# A three-helix minibinder on dephospho-CoA kinase, mutation by mutation

Our target is dephospho-CoA kinase from a Spirochaetota bacterium, the enzyme that completes coenzyme A synthesis. Here is the target chain: MSVVLGIMGHFCSGKSYAASFFRGKGFLEIDLDHIGKEALIEKKKEITACFGEKILDENEISPKKLGAVVFEDETEIKKLNQIVHPWMVEKTKELIHQNKERNILLHAAILIQIGLKPLCNYTLYIDAPLKTIVERGIVRNQFSREKIKTILKMQKKNNAYSKHADFIIKNNQSLNDFEKKLNHFYNKITEESNDDARRQQSIQ

And here is the 78-residue minibinder we start from: MSEEEQERFADLLEDFLESFEDAESGSPSARRRAFRAQSELWRFVAEHLSDDIVSEFFFLLSFYVYALLQARDARRRQ

Co-folded model of the target and the binder:
Amino acid sequence: MSVVLGIMGHFCSGKSYAASFFRGKGFLEIDLDHIGKEALIEKKKEITACFGEKILDENEISPKKLGAVVFEDETEIKKLNQIVHPWMVEKTKELIHQNKERNILLHAAILIQIGLKPLCNYTLYIDAPLKTIVERGIVRNQFSREKIKTILKMQKKNNAYSKHADFIIKNNQSLNDFEKKLNHFYNKITEESNDDARRQQSIQ
Amino acid sequence: MSEEEQERFADLLEDFLESFEDAESGSPSARRRAFRAQSELWRFVAEHLSDDIVSEFFFLLSFYVYALLQARDARRRQ
């Protein structure tokens, strides 16, 4: 029985590593950032009619210019989302249906906010305190101390959203430890899917 | 990014996160502060970061505001 797994976490959590792990297990990744870019192409006429040609570069929607319009005003972002989110949800449903024989990974920062959680059999939040990453020295050359402080505050905010995930994995030790946790989680969800398939078989 | 630009990014991100947390209370003034902080963060992101990161932030911010609007609408129905 195929599994739809949603992965959540902030932009510095290591969720890209987790996505690579599940791709290595044969999961088909549906990348919502890519689907969002497709939505800007597919809905270009409606978006342009709503916000004007000022959001275009060389006759294509510029996320930079569109963001400058919509992120100042609650009303403007709501207009954009009413155009874009329904298309993204329906496209994701189509891709899941077209690939129903595959285990599927939904890779997005915030699945719950656009209504994709009900499409998932499991949701996984990657919780990664950057102090652990800094101890290993992986991040020090890429980030200032102040940026690390701000990322830790962002992680605290993401923990408030982690209450809505079915499972949490802490990426707070070595990479090898993180991979072991991912592998244990993978075995658990594949065993449960196999058990559900056996239970659906006729007893009679 | 220069060290000065990294510090400014951290300040803008901190202001955004703090004002967004306040805005979850539903206060109109807290929401206006959150959108102002979001707009300033976005201008920095659009000007200084790579296209991949700009795209990630665009959809992160878009989805975040959607959740805020849904929470407000749910409270209004009560």

Structures and effects alike are computed, not measured: each effect rests on how a structure prediction model scores the interface. Whether any of these designs really binds is unknown.

## The site and its F71 groove

The binder lays helices 2 and 3 over a greasy groove in the target, lined by P63, L66, G67, F71 and L80. Binder F58 sits in it, with binder W42 beside it on K64, G67 and F71. Charged target residues, E72, E74 and K64, rim the groove. Binder helix 1 lies further out, towards target H10 and K157.

The first mutant combines L13F + E21K + R31K + F58Y, and is predicted to be strongly deleterious. In the baseline, F58 fills the groove and R31 forms a salt bridge with target E74; L13 has no steady contact, and E21 only grazes K157. The mutant's placement is too uncertain to read new contacts. One possible factor is the hydroxyl that F58Y brings into a greasy pocket, but four mutations arrive together. The starting design remains the baseline.

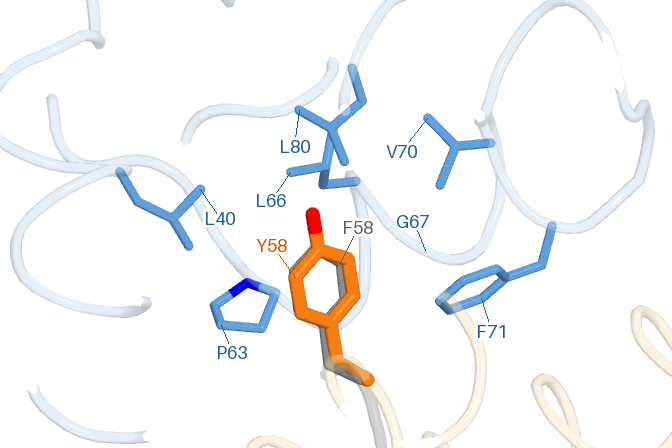
F58Y beside target residues L40, P63, L66, G67, V70, F71 and L80, with the old side chain gray, the new one orange and the target's residues blue. Only one of the repeated predictions is pictured each time, with dashes for its possible hydrogen bonds; only those that persist from model to model count as bonds in the text.

Next, W42F + E56Q, which underperforms the baseline in silico. W42 packs on target K64, G67 and F71, and its side chain hydrogen-bonds to the backbone of K64. Phenylalanine stays aromatic but cannot make that hydrogen bond, which may matter here. E56 merely brushes F11. The predicted pose is unreliable, so the two effects stay entangled, and the baseline stands.

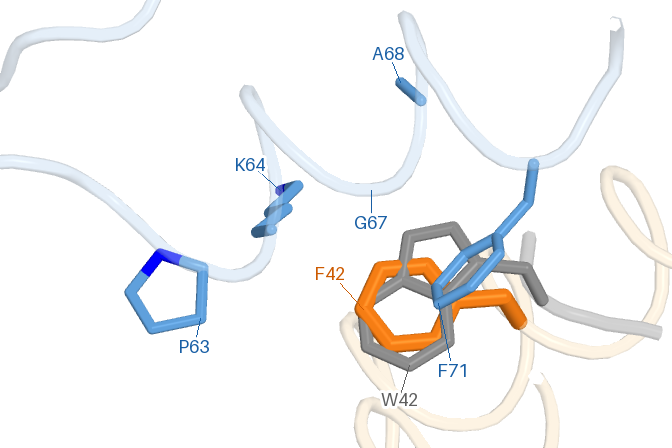
W42F beside target residues P63, K64, G67, A68 and F71.

Now take L13I + R43Y + L61F + Y66F. This mutant is predicted to be very harmful. R43 has a salt bridge with target E72 to lose, and tyrosine carries no positive charge to replace it; that is a plausible cost. L61 packs on F71, and Y66 on N81, H85 and I114. Again no dependable pose emerges to show what replaces these contacts, and we keep the starting design.

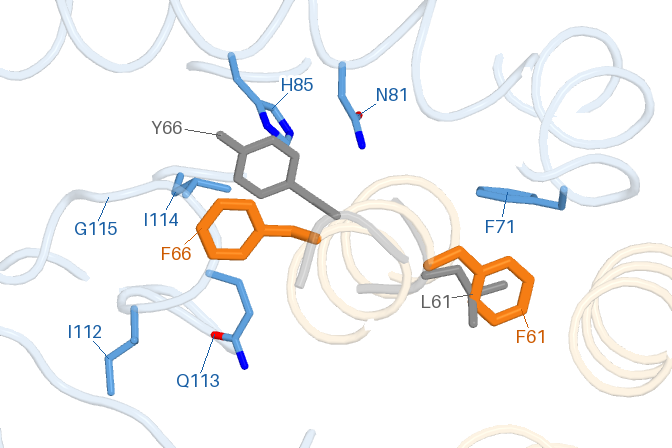
Y66F and L61F, laid onto the earlier design's pose, beside target residues F71, N81, H85, I112, Q113, I114 and G115.

## From H10 to the edges of helix 3

L13Y + L69Q comes next, and it outperforms the baseline in silico. L13 touches nothing steadily; Y13 packs on target H10 and hydrogen-bonds to it. Q69 keeps its packing on K78 but leaves E74. Nearby, S39 gains a hydrogen bond to the backbone of F71 while W42 loses its own to K64. Tyrosine's ring and hydroxyl plausibly suit H10, though L69Q may contribute. Both mutations enter the new baseline.

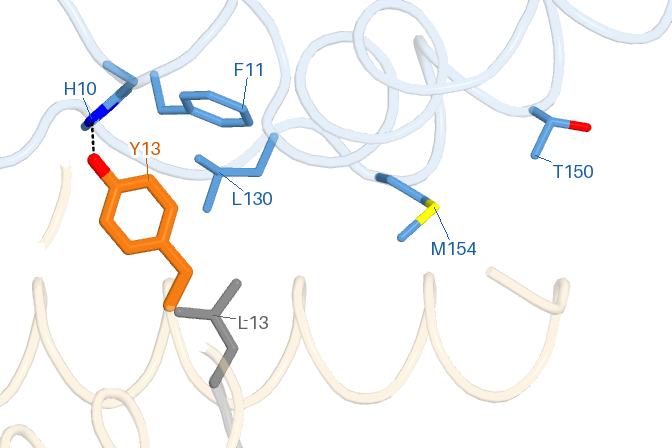
L13Y beside target residues H10, F11, L130, T150 and M154.

On that baseline, E21Q + R31K + L60A + L68Q is predicted to be deleterious. K31 still holds its salt bridge with target E74, so that contact doesn't explain the drop. A60 now packs on L111, but Y64 leaves I110, Y66 leaves I114, and the backbone of A46 loses its hydrogen bond to K64. The smaller side chain at 60 may let helix 3 settle differently. None of the four is kept.

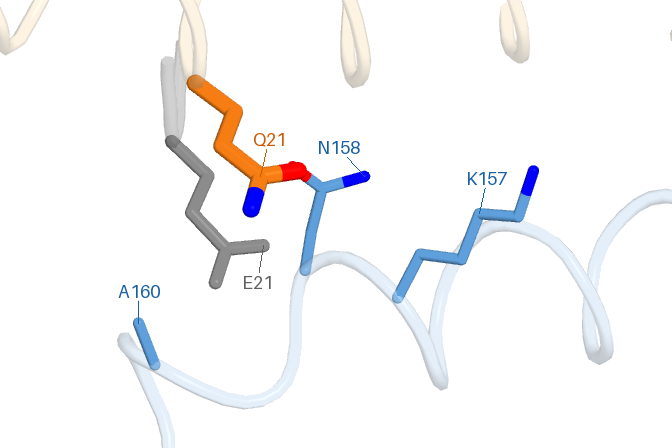
E21Q beside target residues K157, N158 and A160.

With Y13K + F63M, the prediction is strongly harmful. Y13 gives up its place on H10 for a lysine, while F63, which packs on target H85, M88, I110 and I114, becomes a flexible methionine. Losing two aromatic rings at once may be the problem, but the modelled pose is too unsure to confirm it. Y13 and F63 stay.

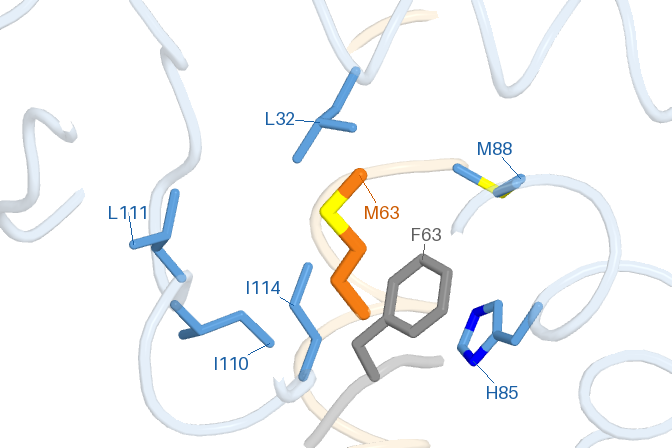
F63M beside target residues L32, H85, M88, I110, L111 and I114.

V54W is tested alone, and it is predicted to be severely deleterious. V54 packs on the target's K64; W54 finds no steady contact, and the whole binder shifts. F58 loses P63 and F59 loses K37, even as W42 regains its hydrogen bond to the backbone of K64. Tryptophan is probably too large for this spot. The baseline keeps valine.

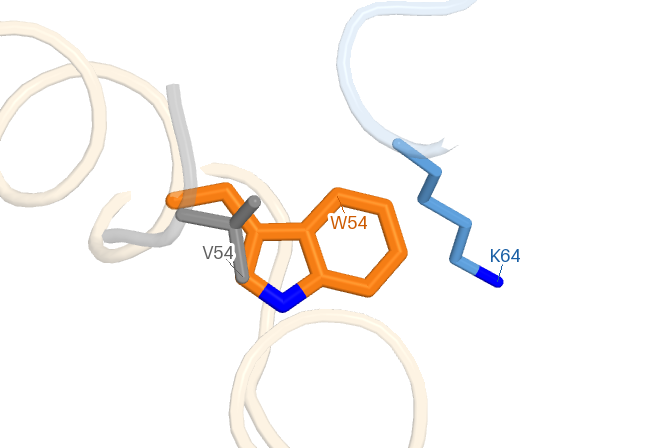
V54W beside target residue K64.

## Position 63 and its neighbors

Consider Q38G + S39A + L61M + F63Y, which underperforms in silico. G38 loses Q38's packing on target F71, and A39 cannot make the side-chain hydrogen bond that S39 gives to the F71 backbone. M61 still covers F71, while Y63 only skims I110 and Q113. Lost polar contacts around F71 are a reasonable suspect, with no single mutation isolated. The baseline is unchanged.

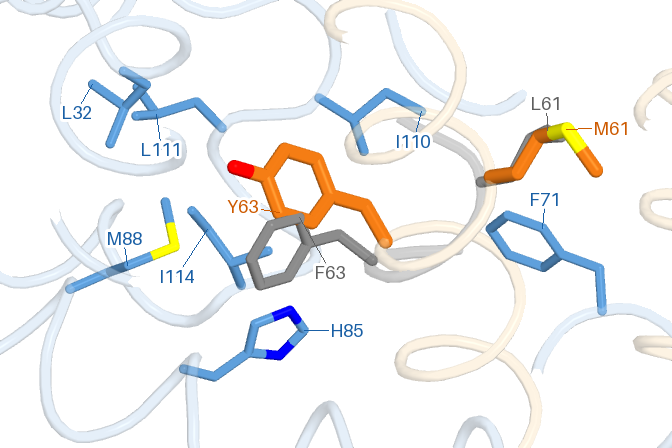
F63Y and L61M beside target residues L32, F71, H85, M88, I110, L111 and I114.

F63Q, on its own, is predicted to be beneficial. Q63 keeps target I110 and I114 but gives up H85 and M88, so its own contacts don't explain the gain. Helix 1 may: E7 forms a salt bridge with K147, F9 packs on I138, and E14 reaches M154. F63Q joins the baseline.

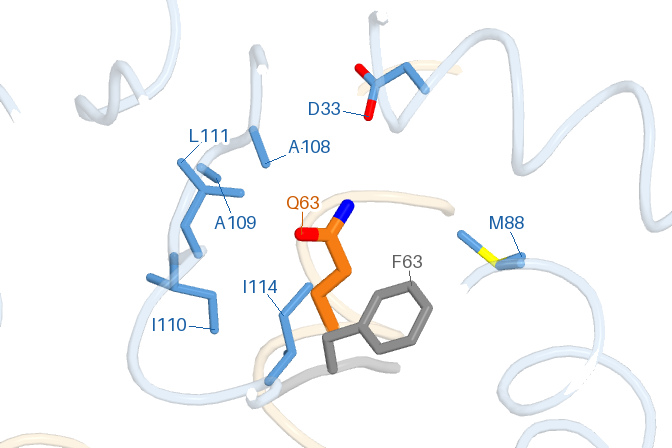
F63Q beside target residues D33, M88, A108, A109, I110, L111 and I114.

Then Q6Y + E21N + Q63F + A67I, predicted to be strongly deleterious. F63 finds I112, Q113, A160 and Y161 on the target, yet the pose shifts: I67 leaves Q113, and E7 loses its salt bridge with K147, although D11 and E14 now pair with that lysine. Added bulk at 6, 63 and 67 may be what displaces the binder. All four mutations are dropped.

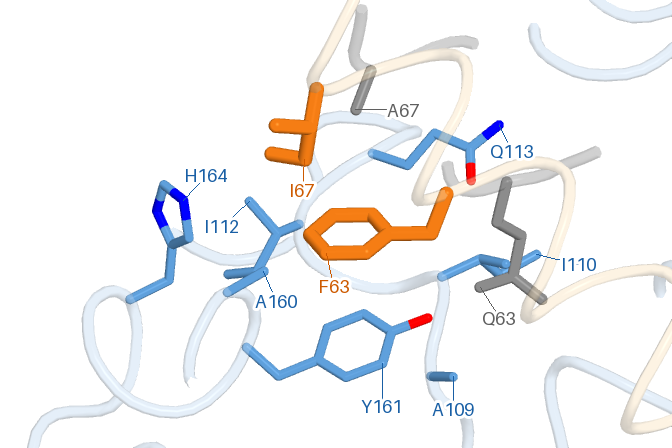
Q63F and A67I beside target residues A109, I110, I112, Q113, A160, Y161 and H164.

F35T + I53F + L61I + Q63M is likewise expected to be very harmful. F35 packs on target E72, D73, E74 and I77; the smaller T35 reaches only E72 and D73, a likely weakness. F53 loses F11 and I138, while I61 still lies on F71. The pose moves, and E7 and F9 lose their partners. The baseline holds.

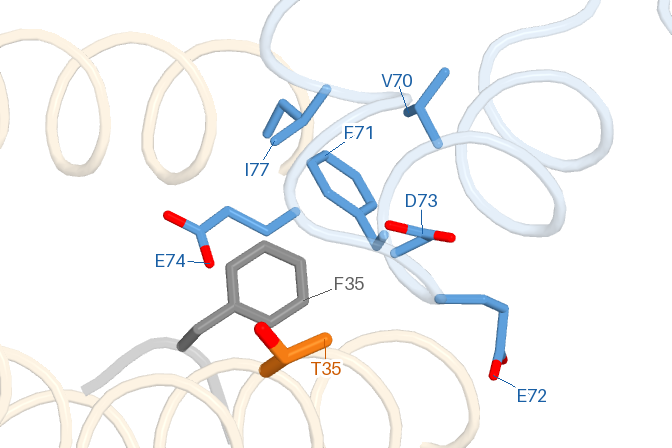
F35T beside target residues V70, F71, E72, D73, E74 and I77.

## The K78 edge, helix 1 and the K64 corner

V54I + Q69F is predicted to be neutral. I54 still packs on target K64, and F69 adds E74 and I77 to its hold on K78. Meanwhile E7 loses K147 and F9 loses I138. Gains at one end may offset losses at the other. With no advantage shown, neither mutation is carried forward.

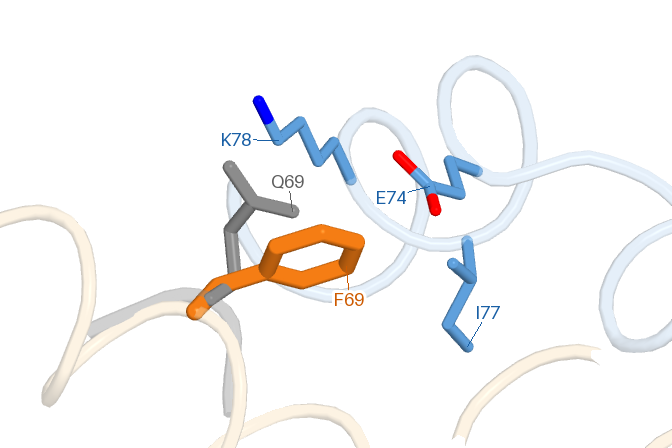
Q69F beside target residues E74, I77 and K78.

Moving to helix 1, Q6L + F9H + E24D + R31K underperforms badly in silico. L6 trades F143 for E146 and K149, and H9 trades I138 for a hydrogen bond to T150. K31 no longer pairs with target E74, though lysine manages this in an earlier mutant, so the shifted pose probably accounts for that loss. The baseline stays put.

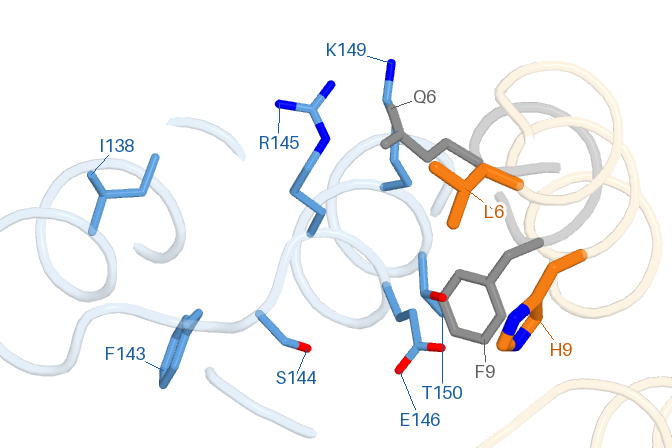
Q6L and F9H beside target residues I138, F143, S144, R145, E146, K149 and T150.

W42Q + S50A is predicted to be strongly deleterious. W42 packs on the target's K64, G67 and F71 and hydrogen-bonds to the backbone of G67; S50, in a loop, has no steady contact. Glutamine lacks the aromatic surface for F71, a likely cause, but the pose is too doubtful to show its new surroundings. W42 and S50 remain.

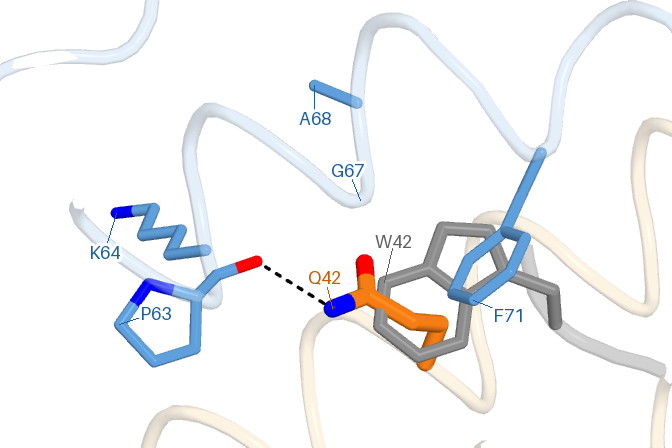
W42Q beside target residues P63, K64, G67, A68 and F71.

F9I, a single mutation, is predicted to be harmful. F9 packs on target I138, whereas I9 only grazes M154. E7 also loses its salt bridge with K147, despite a new one between E14 and K157. The smaller, non-aromatic side chain probably anchors helix 1 less well. Phenylalanine stays.

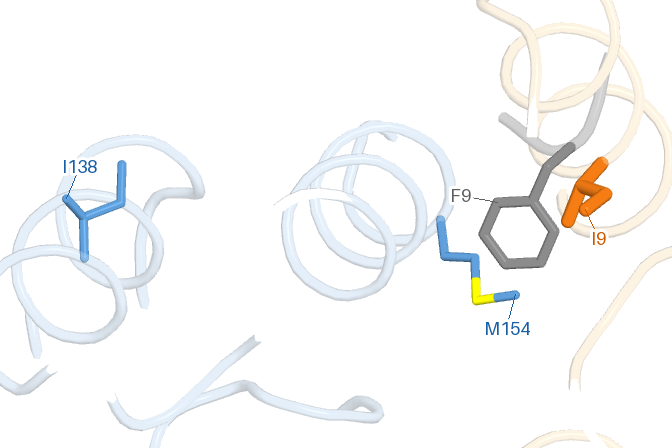
F9I beside target residues I138 and M154.

E18K + F20L + F57L + D73Y is predicted to be highly deleterious. E18 has a salt bridge with target K157; K18 packs on M154 instead, and two positive charges would repel. L57 also loses F11. Positions 20 and 73 gain no steady contact. Charge reversal is a sensible suspect, not an isolated cause, and the baseline survives intact.

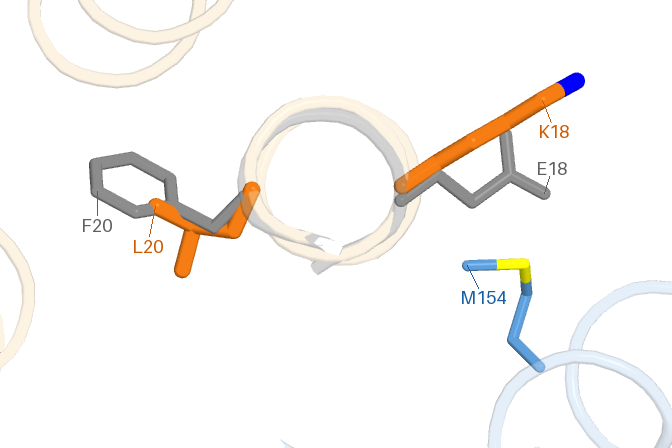
E18K and F20L, with the old binder laid onto the new pose, beside target residue M154.

## From F71 across to Q113

W42F + L61Q + S62T + Q70R outperforms the baseline in silico. F42 keeps target G67 and F71 but drops K64, which A46 now covers. Q61 still packs on F71, and T62 keeps its backbone hydrogen bond to N81. R70, previously idle as glutamine, packs on I114 and hydrogen-bonds to the backbone of Q113. That new polar contact may help, but the credit belongs to the set. All four mutations are adopted.

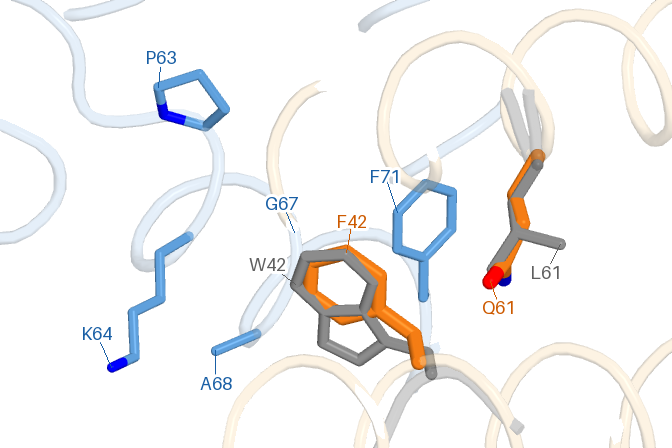
W42F and L61Q beside target residues P63, K64, G67, A68 and F71.

This is the best design overall, predicted to outperform the start by a wide margin: MSEEEQERFADLYEDFLESFEDAESGSPSARRRAFRAQSELFRFVAEHLSDDIVSEFFFLQTQYVYALQRARDARRRQ

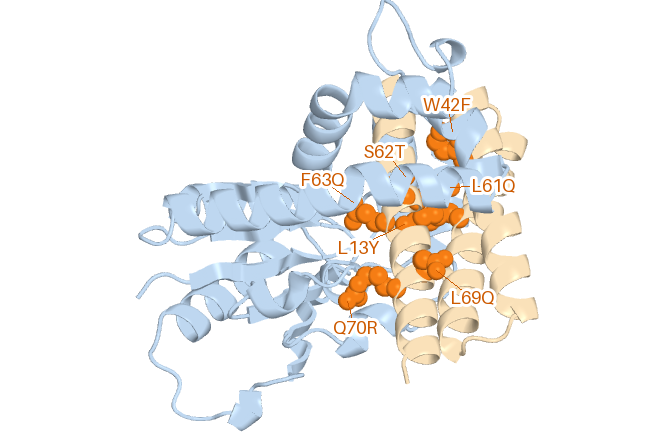
The whole final complex, with the target pale blue, the binder pale orange and the side chains that differ from the start as orange spheres.

## What this target wants from a binder

The predictions favor a greasy, aromatic core over F71. F58 fills the groove and F35 covers its E72 to I77 edge; replacements at both appear only in harmful combinations. Position 42 seems to want an aromatic: phenylalanine appears in one harmful and one beneficial set, glutamine only in a harmful one.

Around that core, size matters. Position 54 suits valine, tolerates isoleucine in a neutral pair, and on its own rejects tryptophan. Position 9 favors phenylalanine over isoleucine, also tested alone. Position 63 favors glutamine over phenylalanine, the clearest case for a polar side chain.

At the rim, match charge and polarity: R31 to target E74, R43 to E72, E18 to K157, and S39 to the F71 backbone. Y13 near H10 and R70 near Q113 look useful, though each arrives with other mutations. Avoid oversized side chains against K64, reversed charge near K157, and changes that cost helix 1 its hold.